# A minibinder on a PIN-domain protein from Algoriphagus

The surface this binder covers is largely helical, a patch of leucine, valine and aromatic side chains interspersed with polar and charged groups. It belongs to a predicted nucleic acid-binding protein from Algoriphagus that contains a PIN domain.

Target sequence: MVKIFLDTNVILDLLGKREPFYEDAKLFLNLHSNGLARLQIAESSLGNLYYLAFNVYKLEYSEFTLSEFITVCDILSAGKEVIYKSLNSNFKDKEDALQYYTALVNRCDFLITRDKKDFKYADEIPVISPKEFFAN

Starting binder, 83 residues: NEKKEEIIESLLKLAKKKKKNGGKGSSESFRKELKKLIKKKKKEYKDDDDLKEFLEKLGNSKEFYADILLYVFLLDDEFTFVV

Predicted complex (target, then binder):
Amino acid sequence: MVKIFLDTNVILDLLGKREPFYEDAKLFLNLHSNGLARLQIAESSLGNLYYLAFNVYKLEYSEFTLSEFITVCDILSAGKEVIYKSLNSNFKDKEDALQYYTALVNRCDFLITRDKKDFKYADEIPVISPKEFFAN
Amino acid sequence: NEKKEEIIESLLKLAKKKKKNGGKGSSESFRKELKKLIKKKKKEYKDDDDLKEFLEKLGNSKEFYADILLYVFLLDDEFTFVV
């Protein structure tokens, strides 16, 4: 089954119904419910996700919807070696590096992000936008 | 299968009704209501081996309940396909 890694912003687009990006982001839930894909998120991203969802955006039903979203996701561990690799990388944003190397070590088939430029040094797995993924 | 789709629609309708009537139920309370409906459907279709197996798999899947609830709370009728 296809393993699709979602970066934090794509998750926020979905949970916050942030238009226009929500329209493509929501389709990943359809892939899961139809048994076509496994959704992957980094454990290291959860603290930031909690903070943004509960304190910055104060999303409606956020405790409920985040709980159910986590239920349908595989939560990926980084580990010390992934952390060192991210810190030693050429990534401008080391948080993006951490997400990428977490996806890589866990053998994700795709990394989904709106900000492909932030992942320009990511060359081992396809990095594509939600829009591009569903455009075929 | 039309019957499997009808079962899914019944679960969605129940969750939507509970959302409208109760306001903020917990995930556990929503799941409890969905489990009751699945148990009722298992009795209704006890002589249909295919539907019985389908209902057993659904009733034991935490992810299935989450899919239903995400549809109701997050997607607002955007659910376009059921297994």

The binder lays its fourth helix across target Leu29, Phe64, Glu68, Phe69 and Val72. Its second helix also meets target Phe64 and Glu68, while its C-terminal tail runs past target Lys26 and Ser33.

All structures and binding changes here are computed from predicted interfaces, not measured. Each trial makes replacements in the incumbent, the best design so far. Residues belong to the binder unless identified as the target's.

## Trial 1

Applying p.Leu70Tyr and p.Val82Leu yields a far looser predicted binder. Leu70, in the fourth helix, nestles among target Leu29, Glu68, Phe69 and Val72, whereas Val82 in the tail only grazes target Asn34. The variant cannot be placed reliably. Tyrosine may be too large and polar for the leucine's site, though the two replacements are not separated.

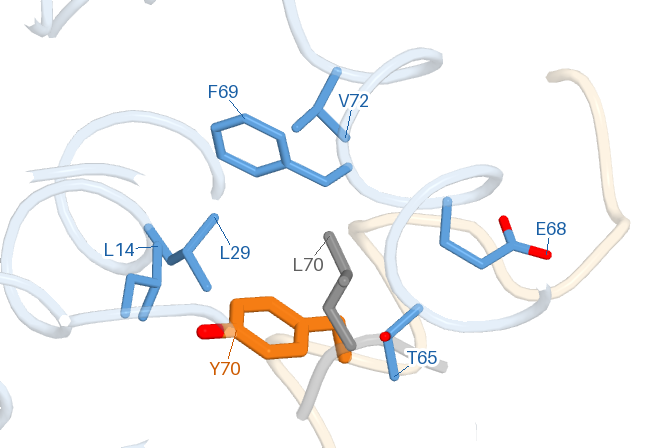
p.Leu70Tyr overlaid on the incumbent's pose, with the old side chain gray, the new one orange and target residues, including Leu29, Phe69 and Val72, blue. In every panel, a dashed line is a polar contact in that particular model; the description keeps to bonds found in a majority of the models.

## Trial 2

For the p.Glu63Trp and p.Phe79Met variant, predicted affinity falls. Glu63, in the fourth helix, hydrogen-bonds to target His32 and forms a salt bridge with target Arg38. Tryptophan keeps only packing against these two, while bonding to the backbone of target Thr71. In the tail, Met79 trades target Ser33 for target Lys26, Leu27 and Asn30. The new packing may not repay the lost charge pair and the contacts lost elsewhere.

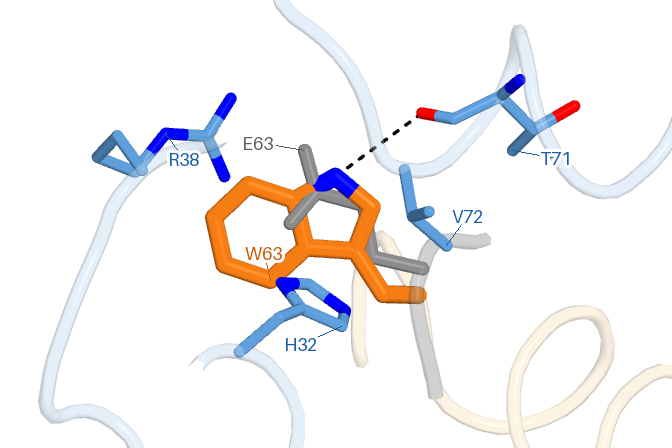
p.Glu63Trp beside target His32, Arg38, Thr71 and Val72.

## Trial 3

Computed affinity after p.Ser27Gly, p.Glu63Ala, p.Leu75Asp and p.Phe81Gln stands far below the incumbent's. Gly27 loses the second helix's hydrogen bond to target Glu68, and Ala63 loses the polar links to target His32 and Arg38. Asp75 gives up the leucine's packing against target Lys26 and Leu29, while Gln81 sheds an already faint contact. The losses probably add up.

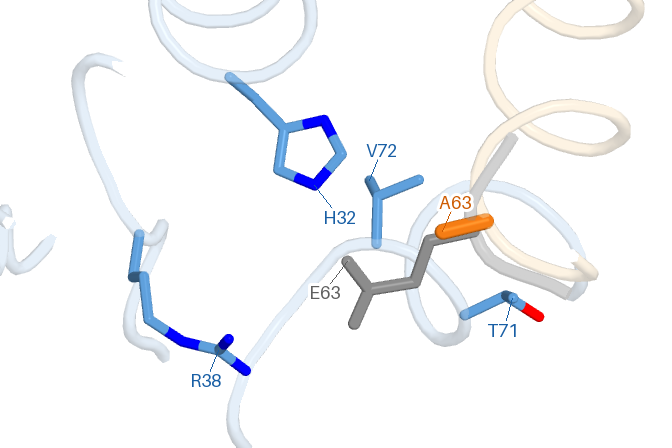
p.Glu63Ala beside target His32, Arg38, Thr71 and Val72.

## Trial 4

With p.Asp67Tyr, p.Leu69Val, p.Leu70Arg and p.Leu74Gln, the prediction is greatly weakened binding. All four lie in the fourth helix, where Asp67 hydrogen-bonds to target His32 and the leucines cover target Leu14, Leu15, Leu29, Phe64 and Phe69. No dependable pose emerges. Burying arginine and glutamine against such nonpolar groups is a likely cost.

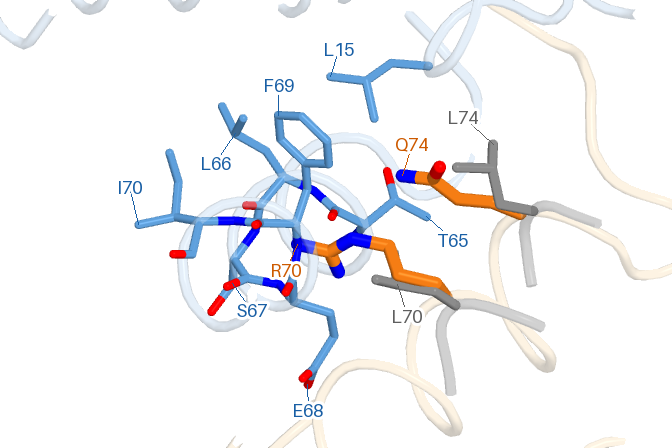
p.Leu70Arg and p.Leu74Gln overlaid on the incumbent's pose, with target Leu15, Thr65, Glu68 and Phe69.

## Trial 5

Together, p.Ala66Arg, p.Asp67Lys, p.Leu69Trp and p.Thr80Ser yield a much looser modelled binder. Ala66 sits against target Glu68 and Thr71, and Leu69 against target Phe64 and Glu68, while Thr80 is peripheral. The variant's placement is uncertain, but two bulkier side chains could crowd the helix face, and lysine reverses the charge that meets target His32.

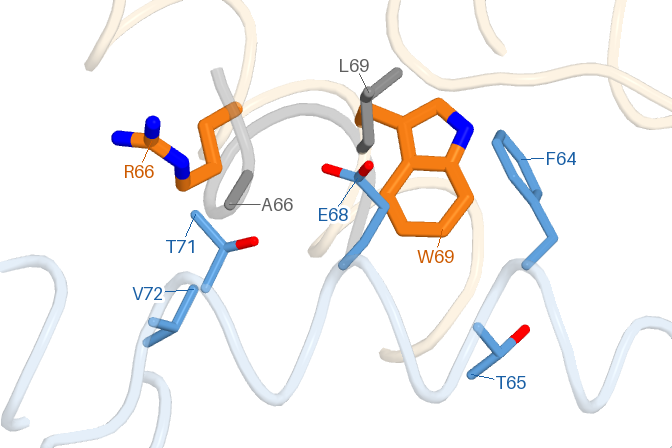
p.Leu69Trp and p.Ala66Arg with target Phe64, Glu68 and Thr71.

## Trial 6

For the p.Glu63Tyr and p.Phe79Ile variant, expected affinity drops. Tyr63 rests against target His32 and hydrogen-bonds to target Arg38, but cannot form a salt bridge. Ile79 finds no steady partner, and the binder's Lys19 approaches the like charge of target Lys17. As in trial 2, an aromatic ring seems a poor substitute for Glu63, although position 79 changes both times.

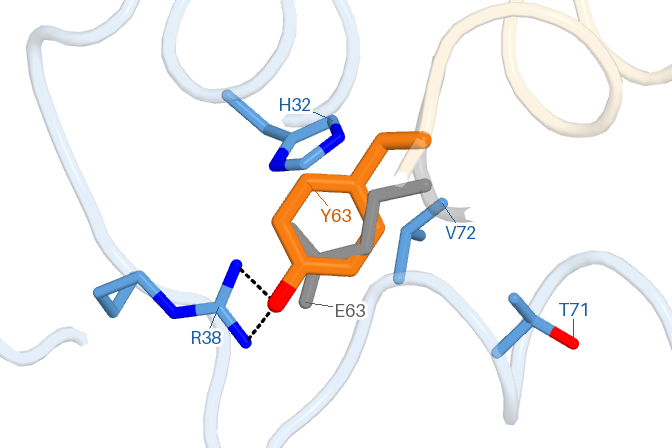
p.Glu63Tyr beside target His32, Arg38, Thr71 and Val72.

## Trial 7

Predicted affinity after p.Glu63Ile and p.Leu69Arg lies far below the incumbent's. The pair removes the carboxylate facing target Arg38 and puts a charge where leucine covers target Phe64. Either could be responsible, and the new contacts cannot be assigned.

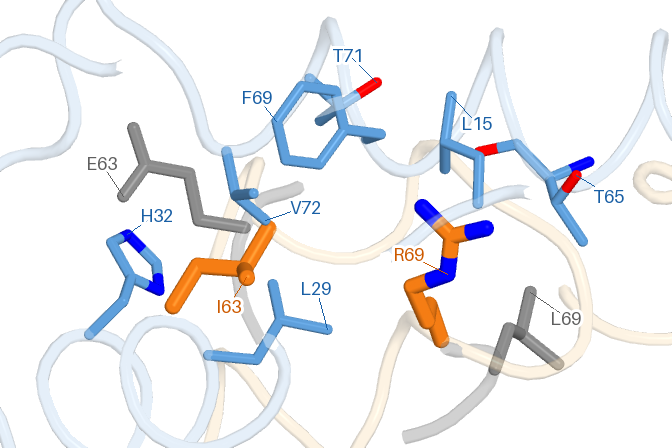
p.Glu63Ile and p.Leu69Arg overlaid on the incumbent's pose, with target His32, Thr65, Phe69 and Val72.

## Trial 8

With p.Asp67Ile and p.Leu75Val, binding is predicted to weaken sharply. Ile67 still touches target Ser33 but cannot hydrogen-bond to target His32. The shorter Val75 only brushes target Tyr22 and Leu29, where leucine packs against target Lys26 and Leu29. The binder shifts and Glu63 loses its packing against target His32, suggesting that these contacts help hold the helix in register.

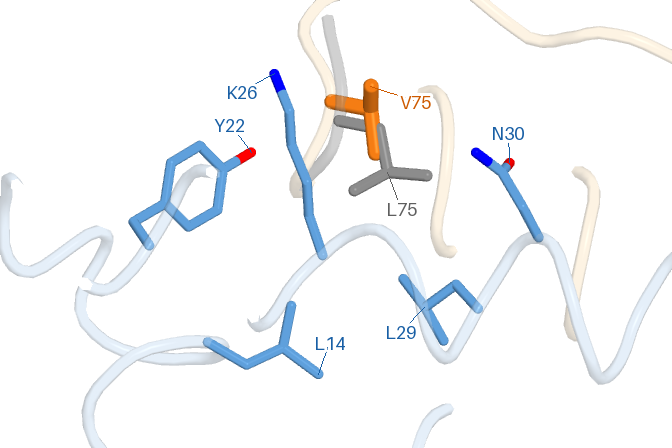
p.Leu75Val with target Tyr22, Lys26 and Leu29.

## Trial 9

Introducing p.Ser27Thr, p.Ala66Glu, p.Leu70Ile and p.Asp76Arg yields a far looser predicted binder. No trustworthy pose is available, but electrostatics offers a possible reason. Glu66 would lie beside target Glu68, and Arg76 would turn a salt bridge with target Lys17 into a meeting of like charges. The branching introduced at positions 27 and 70 may also fit poorly.

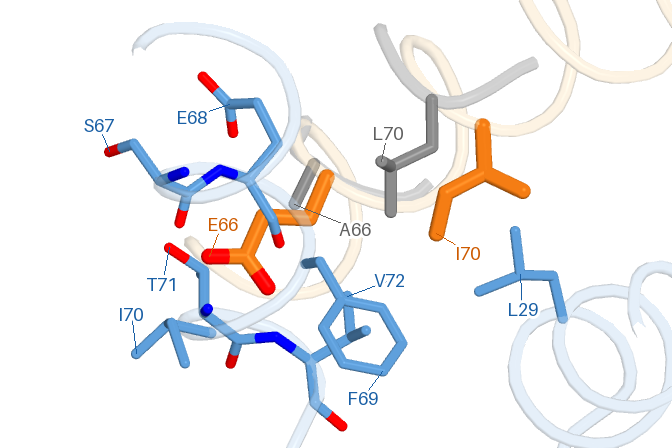
p.Leu70Ile and p.Ala66Glu overlaid on the incumbent's pose, with target Leu29, Glu68, Phe69 and Thr71.

## Trial 10

For the p.Ala66Asn and p.Leu70Val variant, computed affinity falls steeply. Asparagine adds bulk against target Glu68 and Thr71. Valine has less reach than leucine toward target Leu29 and Phe69 and is less suited to a helix. Both explanations are tentative, since the variant has no well-defined pose.

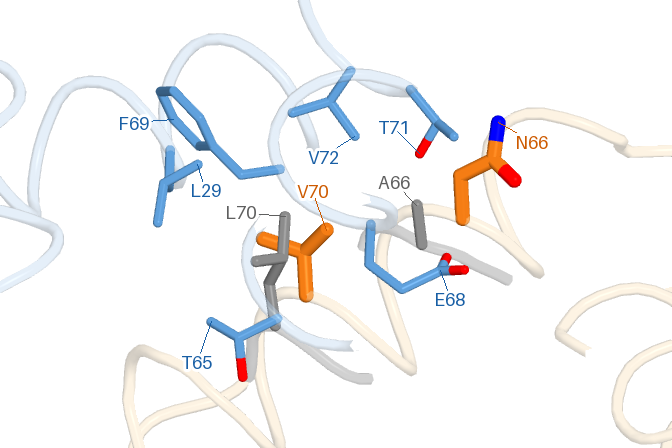
p.Leu70Val and p.Ala66Asn with target Leu29, Glu68, Phe69 and Thr71.

## Trial 11

Modelled affinity after p.Glu78Asn and p.Phe81Tyr stands about level with that of the incumbent, which is retained. Asn78 loses the tail's salt bridge to target Lys26, and Tyr81 skims target Ser33 and Asn34 as phenylalanine does. This salt bridge appears to contribute little, as is common for charge pairs exposed to water.

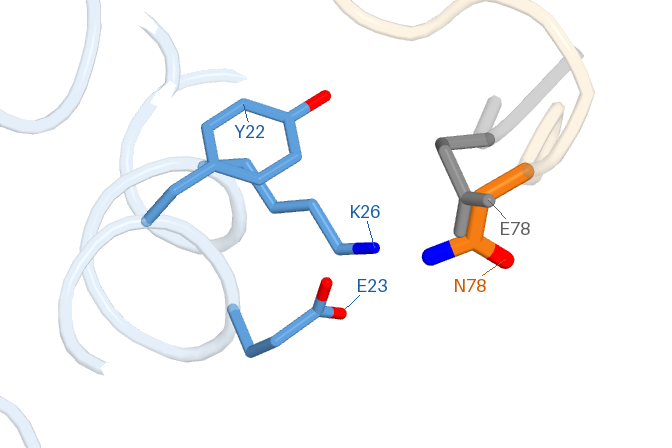
p.Glu78Asn with target Tyr22, Glu23 and Lys26.

## Trial 12

With p.Glu63Asp, p.Leu70Arg, p.Phe73Tyr and p.Val83Ile, the prediction is much weaker binding. In the incumbent, Phe73 lies against target Tyr61, Phe64 and Thr65, and Val83 has no lasting contact. The variant's geometry is unresolved. Arginine in the mostly nonpolar site of Leu70 is a plausible cause, and Asp63 may fall short of target Arg38.

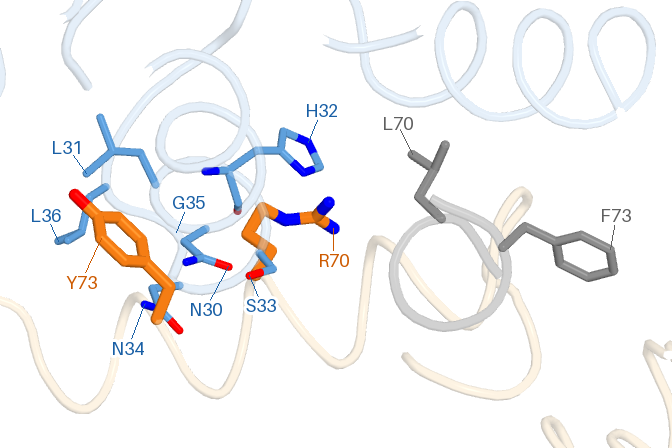
p.Leu70Arg and p.Phe73Tyr overlaid on the incumbent's pose, with target Asn30, His32, Ser33 and Asn34.

## Trial 13

Applying p.Gly25Pro and p.Ala66Ser yields a tighter predicted binder, and both replacements pass into the new incumbent. Gly25, in the loop before the second helix, scarcely reaches target Phe64. Proline packs against both target Tyr61 and Phe64 and may stiffen the loop. Ser66 keeps alanine's packing and adds a hydrogen bond to target Glu68, apparently supplying a donor without much bulk. Elsewhere, Leu74 gains contact with target Leu29 and Ser27 loses its packing against target Phe64. Neither replacement can be credited alone.

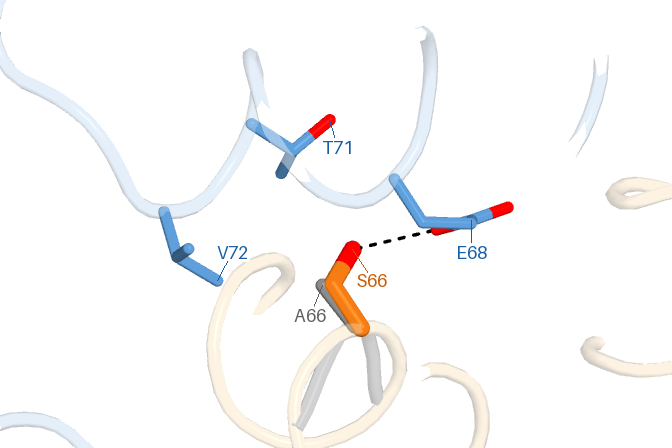
p.Ala66Ser beside target Glu68, Thr71 and Val72.

## Trial 14

For the p.Lys62Met and p.Phe81His variant, predicted affinity falls far below the new incumbent's. In that design, Lys62 of the fourth helix only grazes target Thr71, and Phe81 now rests on target Ser33. The variant cannot be positioned with confidence, and these modest contacts do not explain so large a loss.

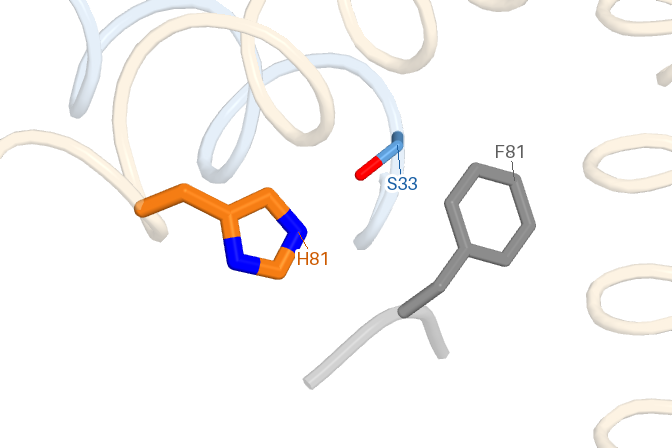
p.Phe81His overlaid on the incumbent's pose, with target Ser33.

## Trial 15

Expected affinity after p.Thr80Ser and p.Phe81Tyr is roughly level with the incumbent's, and neither is kept. Thr80 hardly meets target Asn30, whereas Ser80 makes a backbone hydrogen bond with target Ser33 and also bonds to target Asn34. Tyr81 preserves the packing against target Ser33. The new bonds may merely replace bonds to water.

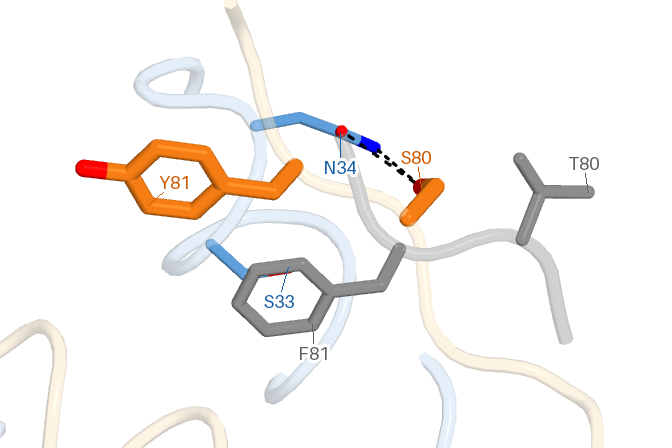
p.Phe81Tyr and p.Thr80Ser beside target Ser33 and Asn34.

## Trial 16

With p.Arg31Lys, p.Leu74Asp, p.Leu75Asn and p.Phe81Tyr, computed binding is greatly weakened. Arg31 in the second helix pairs with target Glu68, and the two leucines cover a patch that includes target Leu14, Leu15 and Leu29. No reliable pose is found. Since lysine keeps the charge and Tyr81 is tolerated in trials 11 and 15, making the leucines polar is the likeliest cause.

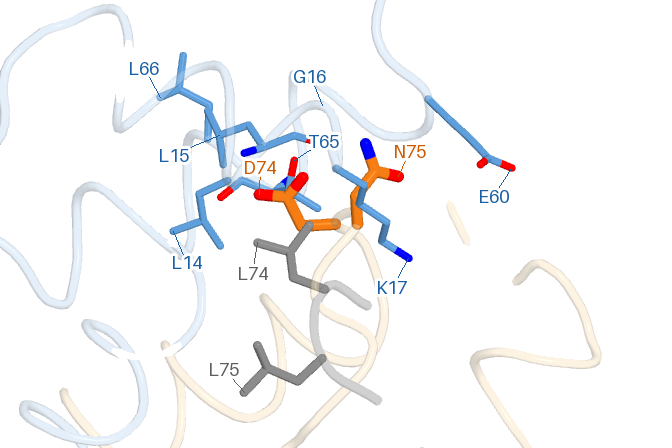
p.Leu74Asp and p.Leu75Asn overlaid on the incumbent's pose, with target Leu14, Leu15 and Lys17.

## Trial 17

Together, p.Phe73Tyr, p.Phe79Ile, p.Thr80Ser and p.Val82Ser yield a tighter modelled binder, which becomes the incumbent. Tyr73 retains the packing against target Tyr61, Phe64 and Thr65 and the backbone hydrogen bond to target Lys17. Phe79 by now lies on target Lys26 and Leu27, and isoleucine extends this contact to target Asn30, with which Ser80 makes a backbone hydrogen bond. Ser82 bonds to both target Ser33 and Asn34, where valine has only a backbone bond to the latter.

A better-seated tail may explain the gain, but no replacement is isolated. Tyr73, Ile79 and Ser80 each also occur in variants predicted to be weaker, so context appears to matter.

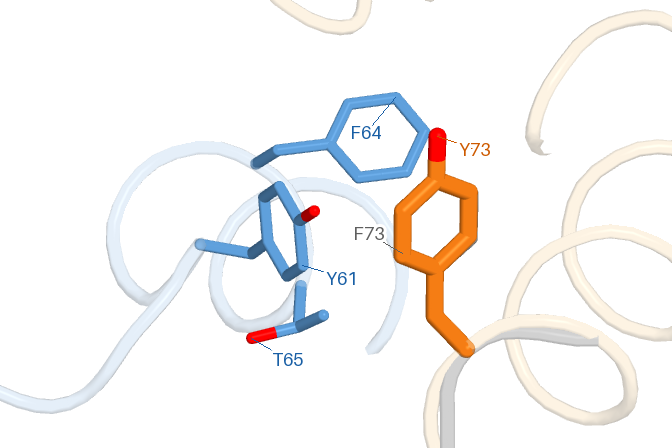
p.Phe73Tyr beside target Tyr61, Phe64 and Thr65.

## Trial 18

For the p.Arg31Lys, p.Ser66Asn, p.Leu70Tyr and p.Phe81Ile variant, predicted affinity drops sharply. The replacements alter two polar partners of target Glu68, enlarge the side chain facing target Leu29 and Phe69, and remove the ring on target Ser33. The new contacts are uncertain, but crowding at positions 66 and 70 would agree with trials 1 and 10.

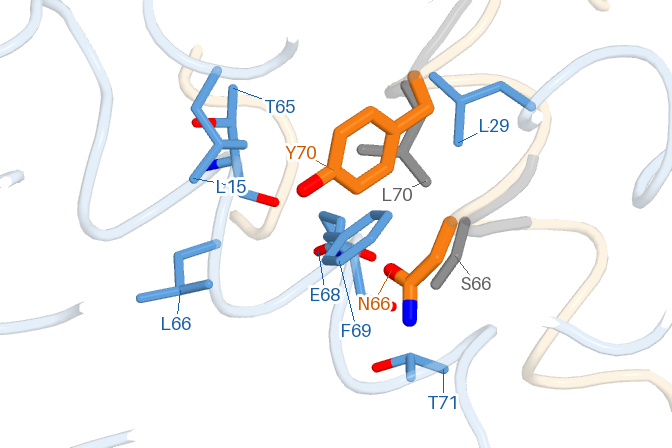
p.Leu70Tyr and p.Ser66Asn overlaid on the incumbent's pose, with target Leu29, Glu68, Phe69 and Thr71.

## What the target wants from a binder

The best design is that of trial 17, predicted to bind far better than the start and with a confidently modelled interface. It carries p.Gly25Pro, p.Ala66Ser, p.Phe73Tyr, p.Phe79Ile, p.Thr80Ser and p.Val82Ser.

Final sequence: NEKKEEIIESLLKLAKKKKKNGGKPSSESFRKELKKLIKKKKKEYKDDDDLKEFLEKLGNSKEFYSDILLYVYLLDDEISFSV

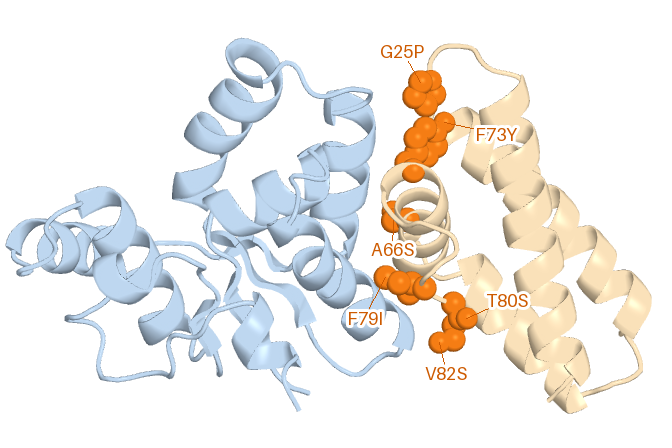
The final complex, with the target pale blue, the binder pale orange and side chains that differ from the start as orange spheres.

The predictions favor a nonpolar core of leucines at binder positions 69, 70, 74 and 75, with an aromatic ring at 73. Around it they favor Glu63 and Asp67 facing the target's His32 and Arg38 region, and Ser27, Arg31 and a small residue at 66, such as serine, facing target Glu68. The computed gains accompany changes that preserve this core, including proline at 25 against the target's aromatic rings and a tail bearing Ile79, Ser80 and Ser82. The charge at 78 seems dispensable, and position 81 accepts phenylalanine or tyrosine.

The predictions disfavor bulk at 66, loss of the acids at 63 and 67, and polar or shortened replacements for the core leucines. Every variant that replaces Leu70 fares far worse. Because replacements always come in groups, these preferences are inferences from recurring patterns.